# A helical minibinder against a DUF982 protein

The site on this DUF982 domain-containing protein from Nitrobacteraceae posed a problem of mixed chemistry. Its helices displayed leucines, methionines and aromatic rings beside charged and amide side chains, so a partner had to cover greasy surface while accommodating groups that prefer water.

Target sequence: MGQMQRFEETEASTFTPVSLGYRQMASSLGKKASMSSDPREIRDLLDLAKSWLLLAENEELMASEARSMSARF

Starting binder, 73 residues: EEEEEEEEEEEEEEEEEELSEESLRRLRRLAKLVRISVALFREARKAGDRRKMLETLRLKRRYAKQMMRIMNA

This is the structural model for those sequences.
């Protein structure tokens, strides 16, 4: 029951080279969106940025989980 | 007070827009596949189905690699 906060900490504490690359992609797309004046383009770019963040979060969760498995033994 | 660099940035912006409409279409499709794969991973994780966790992890990483190549090409 106290597991729903893990994803927040995973973002902050378990960065990997792969997940940081994904976050850079999201940041780049967010910048492009903030410079656009076309609502459709903004939505498309932000949607893509969200997918990159989702990838990053998943990689960080996997890294955190691998560490936890190691601690079991 | 001179206007220092306003002209140079404008041209650089346009050239960085190497992402063609085709590339954006591919990215959107891959992003959807990533979303599905991550959702399946999360369901498998809740169910304790480690085989499915590994399968979905491989898929999303493969899609992420393809997305990265398109973004950097």
């Amino acid at each position: 029951m106290g597991q729903m906060q893990r994803f927040e900490e995973t973002e902050a504490s378990t960065f990997t080279p792969v997940s940081l690359g994904y976050r850079q992609m999201a940041s780049s797309l967010g910048k492009k969106a903030s410079m656009s004046s076309d609502p459709r383009e903004i939505r498309d770019l932000l949607d893509l940025a969200k997918s990159w963040l989702l990838l990053a979060e998943n990689e960080e969760l996997m890294a955190s989980e691998a560490r936890s498995m190691s601690a079991r033994f | 007070e001179e206007e220092e660099e306003e002209e140079e940035e404008e041209e650089e912006e346009e050239e960085e827009e190497e992402l063609s409409e085709e590339s954006l279409r591919r990215l959107r499709r891959l992003a959807k596949l990533v979303r599905i794969s991550v959702a399946l991973f999360r369901e498998a994780r809740k169910a304790g189905d480690r085989r499915k966790m590994l399968e979905t992890l491989r898929l999303k990483r493969r899609y992420a690699k393809q997305m990265m190549r398109i973004m950097n090409a």

All structures and binding changes described here were predicted by a computational model, and none was observed experimentally.

The binder began with helices 2 and 3 against the target. Helix 2 ran from target D44 past L48 and L55 to E65, and helix 3 returned from target M62 toward Y22, M25, L29 and W52. Each variant was made from, and compared with, the working design, meaning the best one so far. All substitutions were in the binder.

## E16K + A64I

E16, in helix 1, grazed target K32, while A64, in helix 3, rested against target Y22 and L55. The variant showed essentially unchanged predicted binding and was not kept. K16 found no stable partner. I64 additionally reached target W52, but binder K60 lost its hydrogen bond to target N58, so gains and losses may have cancelled.

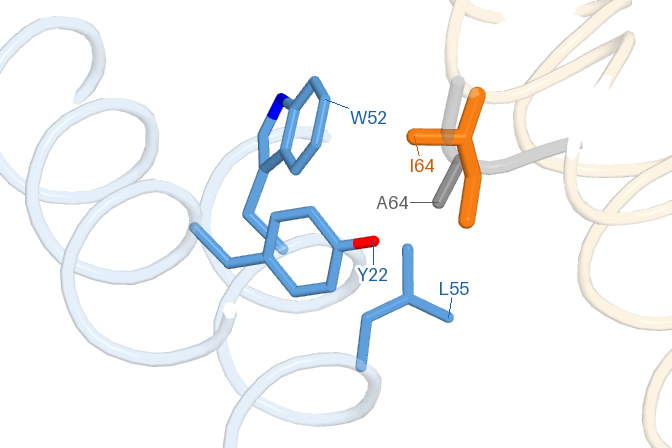
A64I beside target Y22, W52 and L55, with the old side chain gray, the new one orange and target residues blue. Here and below, any dashes link polar atoms that lie close in one sampled model; the text counts only contacts that most of the models share.

## A64N + M71E

A64 lay against target Y22 and L55, and M71, near the end of helix 3, against target M25, L29 and W52. In silico, affinity declined sharply, and the binder could not be placed reliably. Burying polar groups in this hydrophobic patch was probably costly, though neither substitution was tested alone.

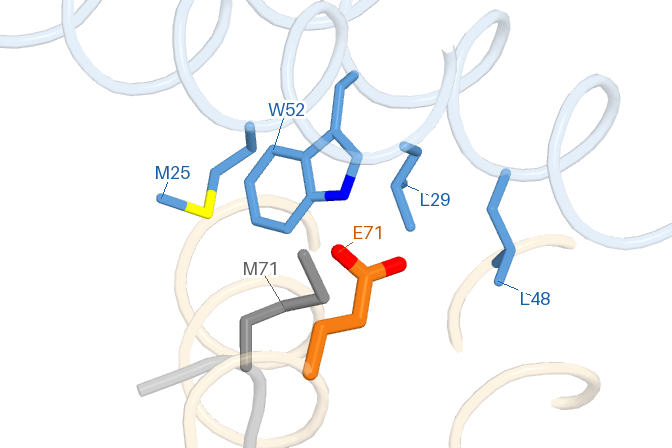
M71E, overlaid on the earlier pose, with target M25, L29, L48 and W52.

## A31I

A31, in helix 2, only brushed target L48 and S51. With isoleucine there, predicted binding stayed flat. I31 settled against target D47 and L48, but helix 3 gave up contacts with target M25, L55 and E59, suggesting that the extra bulk merely redistributed the packing.

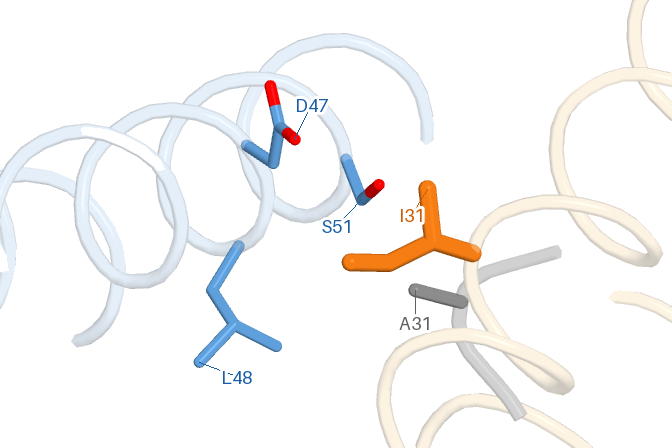
A31I with target D47, L48 and S51.

## A64L

Leucine replaced the alanine facing target Y22 and L55. This was predicted to make binding much weaker, and no dependable pose emerged. Since isoleucine had been tolerated, shape probably mattered more than volume: leucine branches farther from the backbone and may have crowded the target.

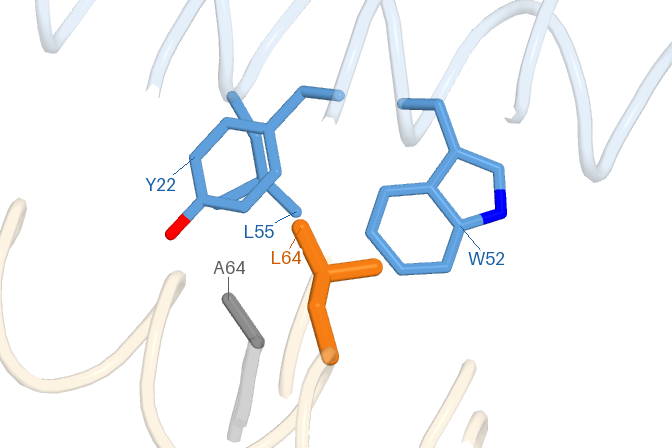
A64L, overlaid on the earlier pose, with target Y22, W52 and L55.

## E13D + R45A

E13, in helix 1, had no lasting target contact, whereas R45, in helix 2, lay along target L61 and formed a salt bridge with E65. Computed binding resembled that of the working design. Neither new residue engaged the target, so this peripheral salt bridge apparently contributed little here.

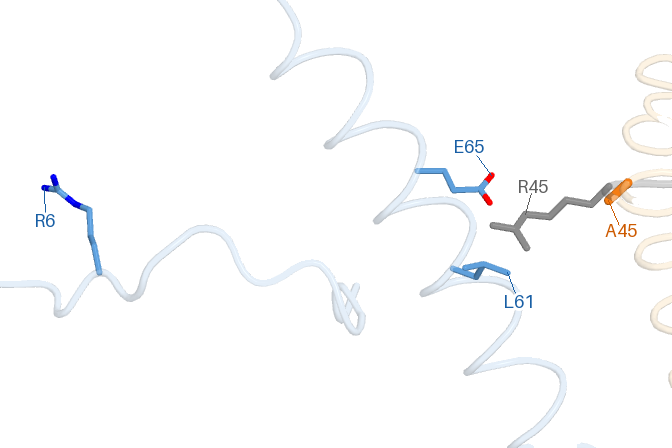
R45A with target R6, L61 and E65.

## L27R

L27, in helix 2, sat against target L48. The arginine variant showed far poorer predicted binding. The binder adopted a different pose, in which R27 had no persistent partner. A charged side chain presumably could not replace the hydrophobic fit between the leucines.

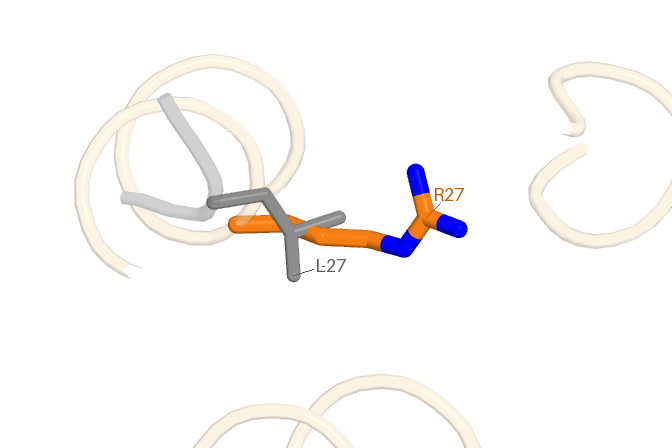
L27R, with the old binder overlaid on the new pose and no target residue near enough to draw.

## L27Y + A64V

L27 covered target L48, and A64 met target Y22 and L55. Modelled affinity fell steeply, leaving no trustworthy complex to inspect. Both side chains had grown at positions already shown to be sensitive, and either could have spoiled the fit.

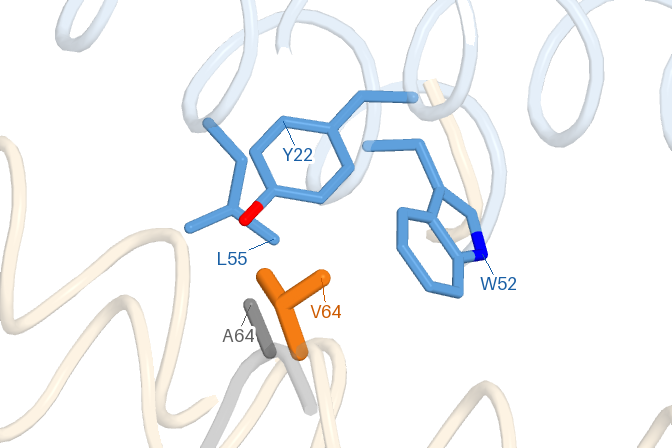
A64V, overlaid on the earlier pose, with target Y22, W52 and L55.

## E13T

E13 made no regular contact with the target. Threonine left predicted binding level with the working design, which was still the starting sequence. T13 was equally uninvolved, consistent with a position outside the interface.

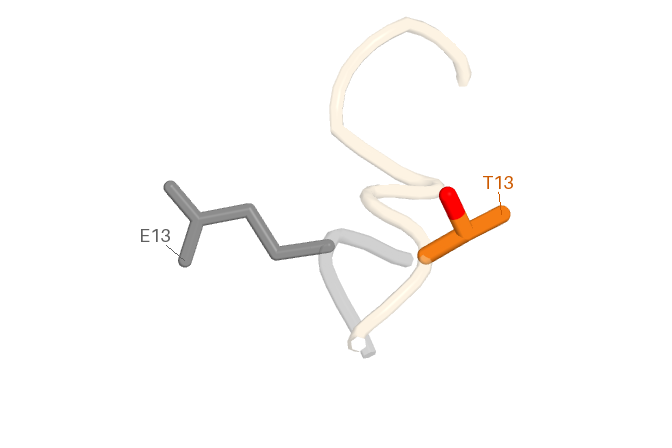
E13T, with the old binder overlaid on the new pose and no target residue within drawing range.

## E13L + F41L

E13 lay outside the interface, while F41, in helix 2, leaned on target N58 and M62. The pair was predicted to tighten binding and became the working design. L13 had no stable target contact, L41 only skimmed N58 and M62, and binder K60 lost its packing against target N58. The contacts did not explain the gain, and neither substitution could be credited alone.

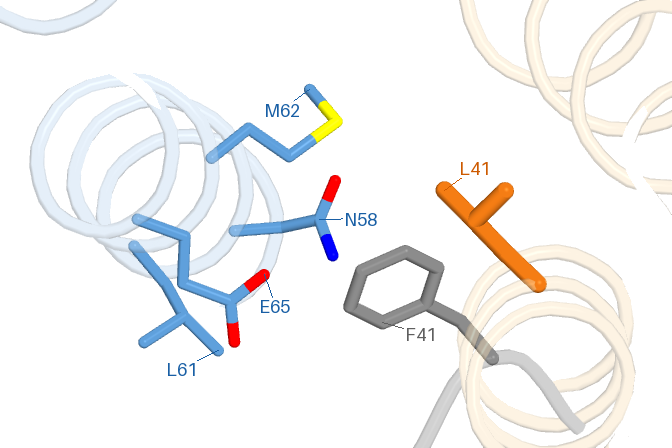
F41L with target N58, L61, M62 and E65.

## V34W + L41N

V34, midway along helix 2, pressed against target L55, and L41 lightly touched target N58 and M62. Computed binding trailed far behind the working design, with no reliable pose. Tryptophan may have been too large for the middle of the interface, although losing hydrophobic character at position 41 could also have hurt.

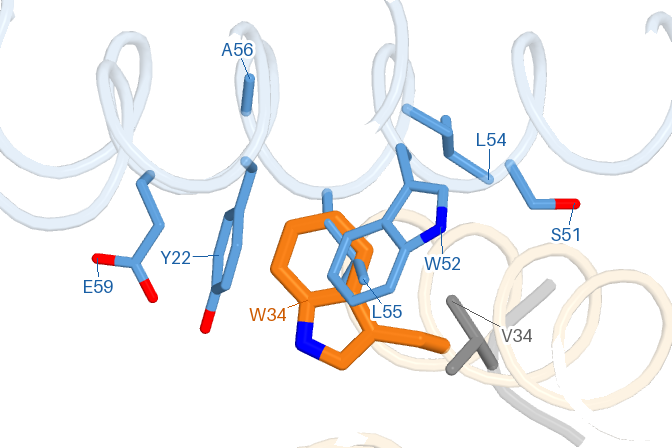
V34W, overlaid on the earlier pose, among target residues including Y22, S51, W52 and L55.

## K60E

K60, in helix 3, lay against target L55, hydrogen-bonded to N58 and formed a salt bridge with E59. The charge-reversed variant showed better predicted binding and was carried forward. E60 kept the L55 contact and the hydrogen bond, and also packed against N58. Binder V34, L41 and R45 gained packing with target S51, N58 and L61 respectively, while binder A64 left target L55. Closer seating of helix 2 may have outweighed the lost salt bridge, a result that charge pairing alone would not have suggested.

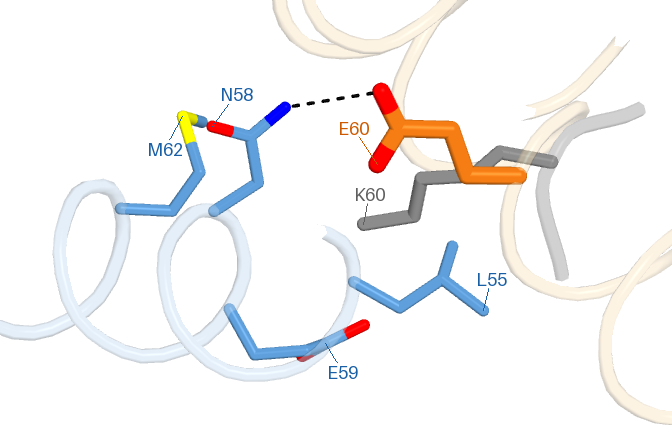
K60E with target L55, N58, E59 and M62.

## L27N + R28Y

L27 contacted target L48, and its neighbor R28 paired with target D44. In silico, affinity dropped far below that of the working design. N27 still reached L48, but Y28 only grazed target D44, D47 and L48. A new salt bridge from binder R35 to target D47 apparently could not offset a polar residue at 27 together with the lost D44 pairing.

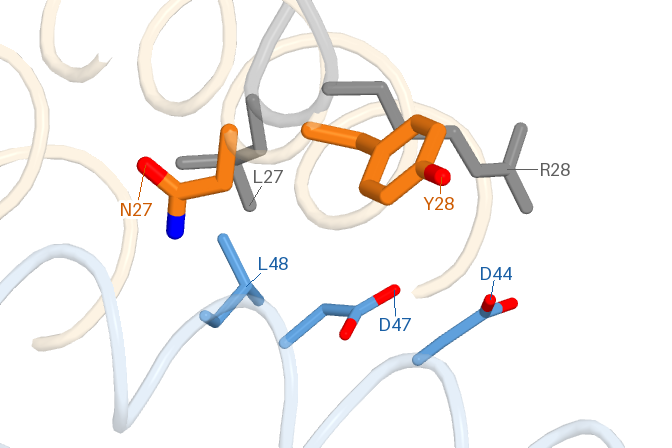
L27N and R28Y with target D44, D47 and L48.

## R35D + R61V

R35, in helix 2, brushed target D47 and L54, while R61, in helix 3, formed a salt bridge with target E59. Predicted binding went down sharply, and the pose became uncertain. Removing both arginines and placing a carboxylate near target D47 plausibly made a poor match for this acidic surface.

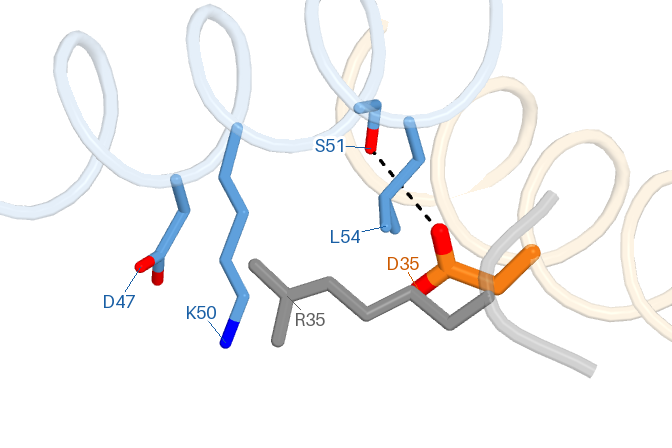
R35D with target D47, K50, S51 and L54.

## L19F + L41F

L19, in the loop before helix 2, had no settled target contact, and L41 now rested on target N58 and M62. These substitutions were predicted to strengthen binding, and both entered the working design. F19 nestled against target L29, K32 and L45, while the restored F41 spanned target N58, L61 and M62. New hydrogen bonds joined the binder's E17 backbone to target K32, and binder R42 to target N58. The loop's aromatic ring probably extended the hydrophobic interface, but its share could not be separated from that of F41.

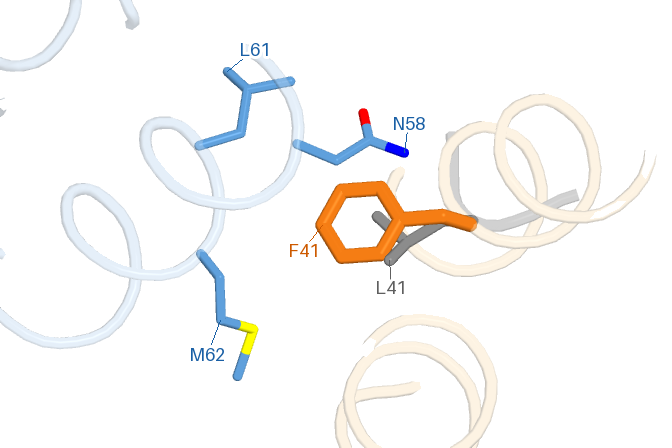
L41F with target N58, L61 and M62.

## E18V + L27F

E18, in the loop, had no consistent partner, and L27 sat on target L48. Modelled binding fell short of the working design. V18 remained unengaged and F27 still met L48, but the binder's E17 backbone lost its bond to target K32. Either the larger ring or the valine may have shifted the loop.

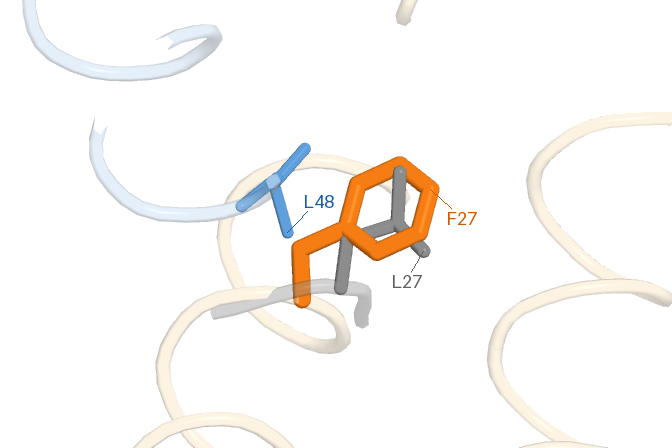
L27F with target L48.

## E17K + R28P

E17, at the end of helix 1, bonded through its backbone to target K32, and R28 paired with target D44. The variant showed poorer predicted binding. Both interactions disappeared, and binder F19 came away from target L29, K32 and L45. Proline could have distorted helix 2, and lysine could have been repelled by target K32.

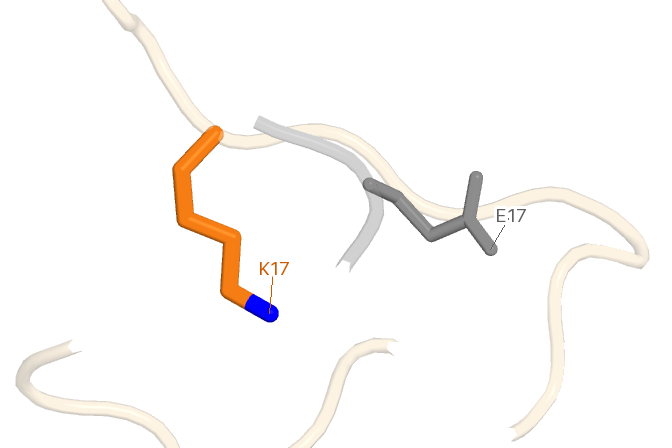
E17K, with the old binder overlaid on the new pose and no target residue close enough to show.

## L27F + R45M

L27 touched target L48, while R45 lay on target L61 and paired with E65. Computed affinity declined greatly. F27 and M45 retained the leucine contacts, but the E65 salt bridge was gone, as was the bond from binder E17 to target K32. That bond vanished in both L27F variants, which cast suspicion on the ring. Losing R45 may have added to the damage, although alanine had been tolerated there in the starting design.

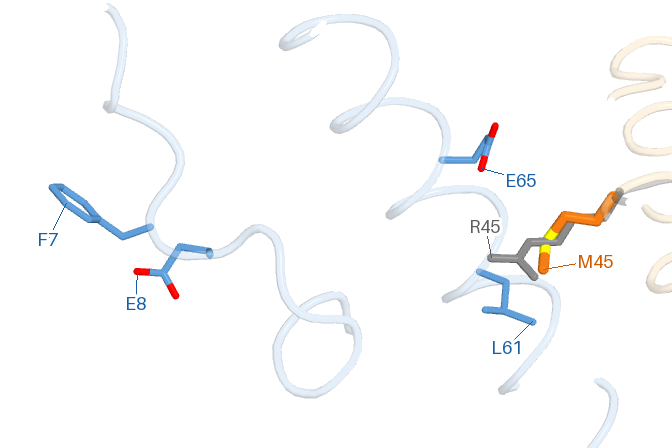
R45M with target F7, E8, L61 and E65.

## L57Y

L57, in helix 3, fitted against target N58, E59 and M62. Tyrosine brought predicted binding down. Y57 hydrogen-bonded to E59 but no longer packed against N58, and binder M53 and F19 lost contact with target M62 and K32 respectively. The new bond apparently did not repay the disturbed packing.

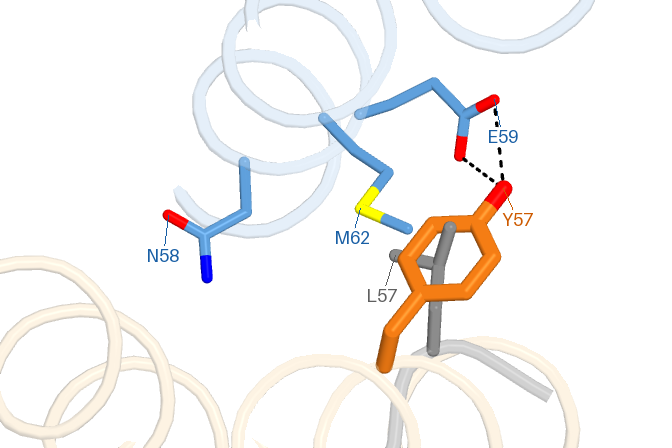
L57Y with target N58, E59 and M62.

## R42Y + R61H

R42, in helix 2, paired with target E57, hydrogen-bonded to N58 and lay on L61, while R61 paired with target E59. The substitutions were predicted to make little difference and were not kept. Y42 retained only the L61 contact, and H61 hydrogen-bonded to E59. These salt bridges therefore seemed replaceable when some packing and polar contact remained.

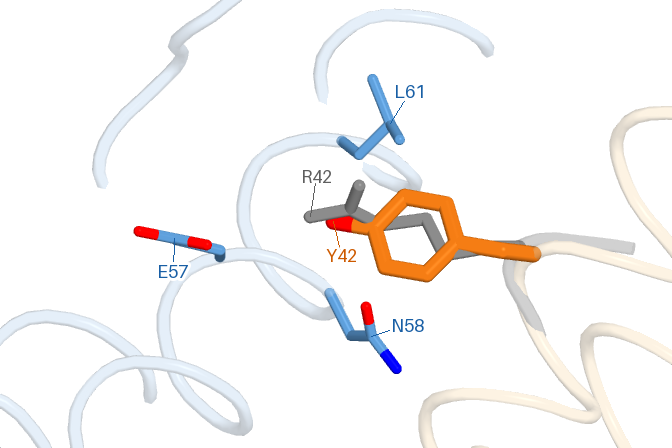
R42Y with target E57, N58 and L61.

## E13L + L19F + K60E

The best design overall came from the L19F + L41F variant. With position 41 back to phenylalanine, it differed from the start by E13L + L19F + K60E. Its predicted binding was far better than the starting design's, and its interface was modelled with confidence.

Final sequence: EEEEEEEEEEEELEEEEEFSEESLRRLRRLAKLVRISVALFREARKAGDRRKMLETLRLERRYAKQMMRIMNA

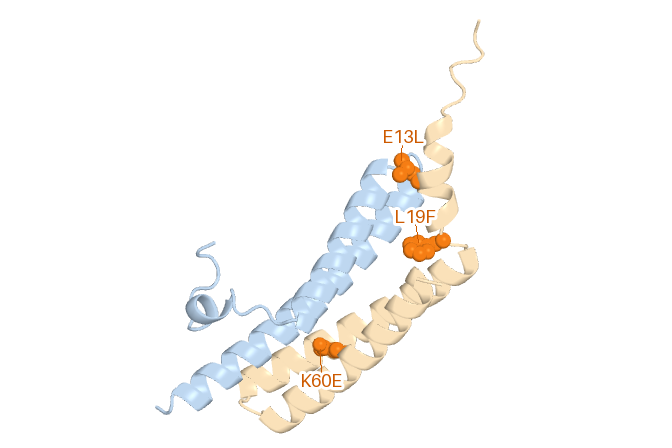
The final complex, with the target pale blue, the binder pale orange and side chains that differ from the start as orange spheres.

The predictions favored a closely fitted hydrophobic face: binder L27 on target L48, V34 on target L55, L57 on target M62, and A64, M67, M68 and M71 around target W52. At one end, they favored phenylalanine at 19, introduced together with F41, and a binder backbone within bonding reach of target K32. Glutamate was preferred to lysine at 60, facing target N58, in the only gain traced to a single substitution.

Arginines at 28, 35 and 61 appeared to suit the target's acidic edges, though that evidence came from paired substitutions, and the salt bridges from 42, 45 and 61 were dispensable in some variants. The predictions argued against replacing L27 with charged, polar or aromatic residues, and against leucine at 64 or tyrosine at 57. Less directly, they disfavored polar residues facing target W52, a bulky ring at 34 and proline within helix 2.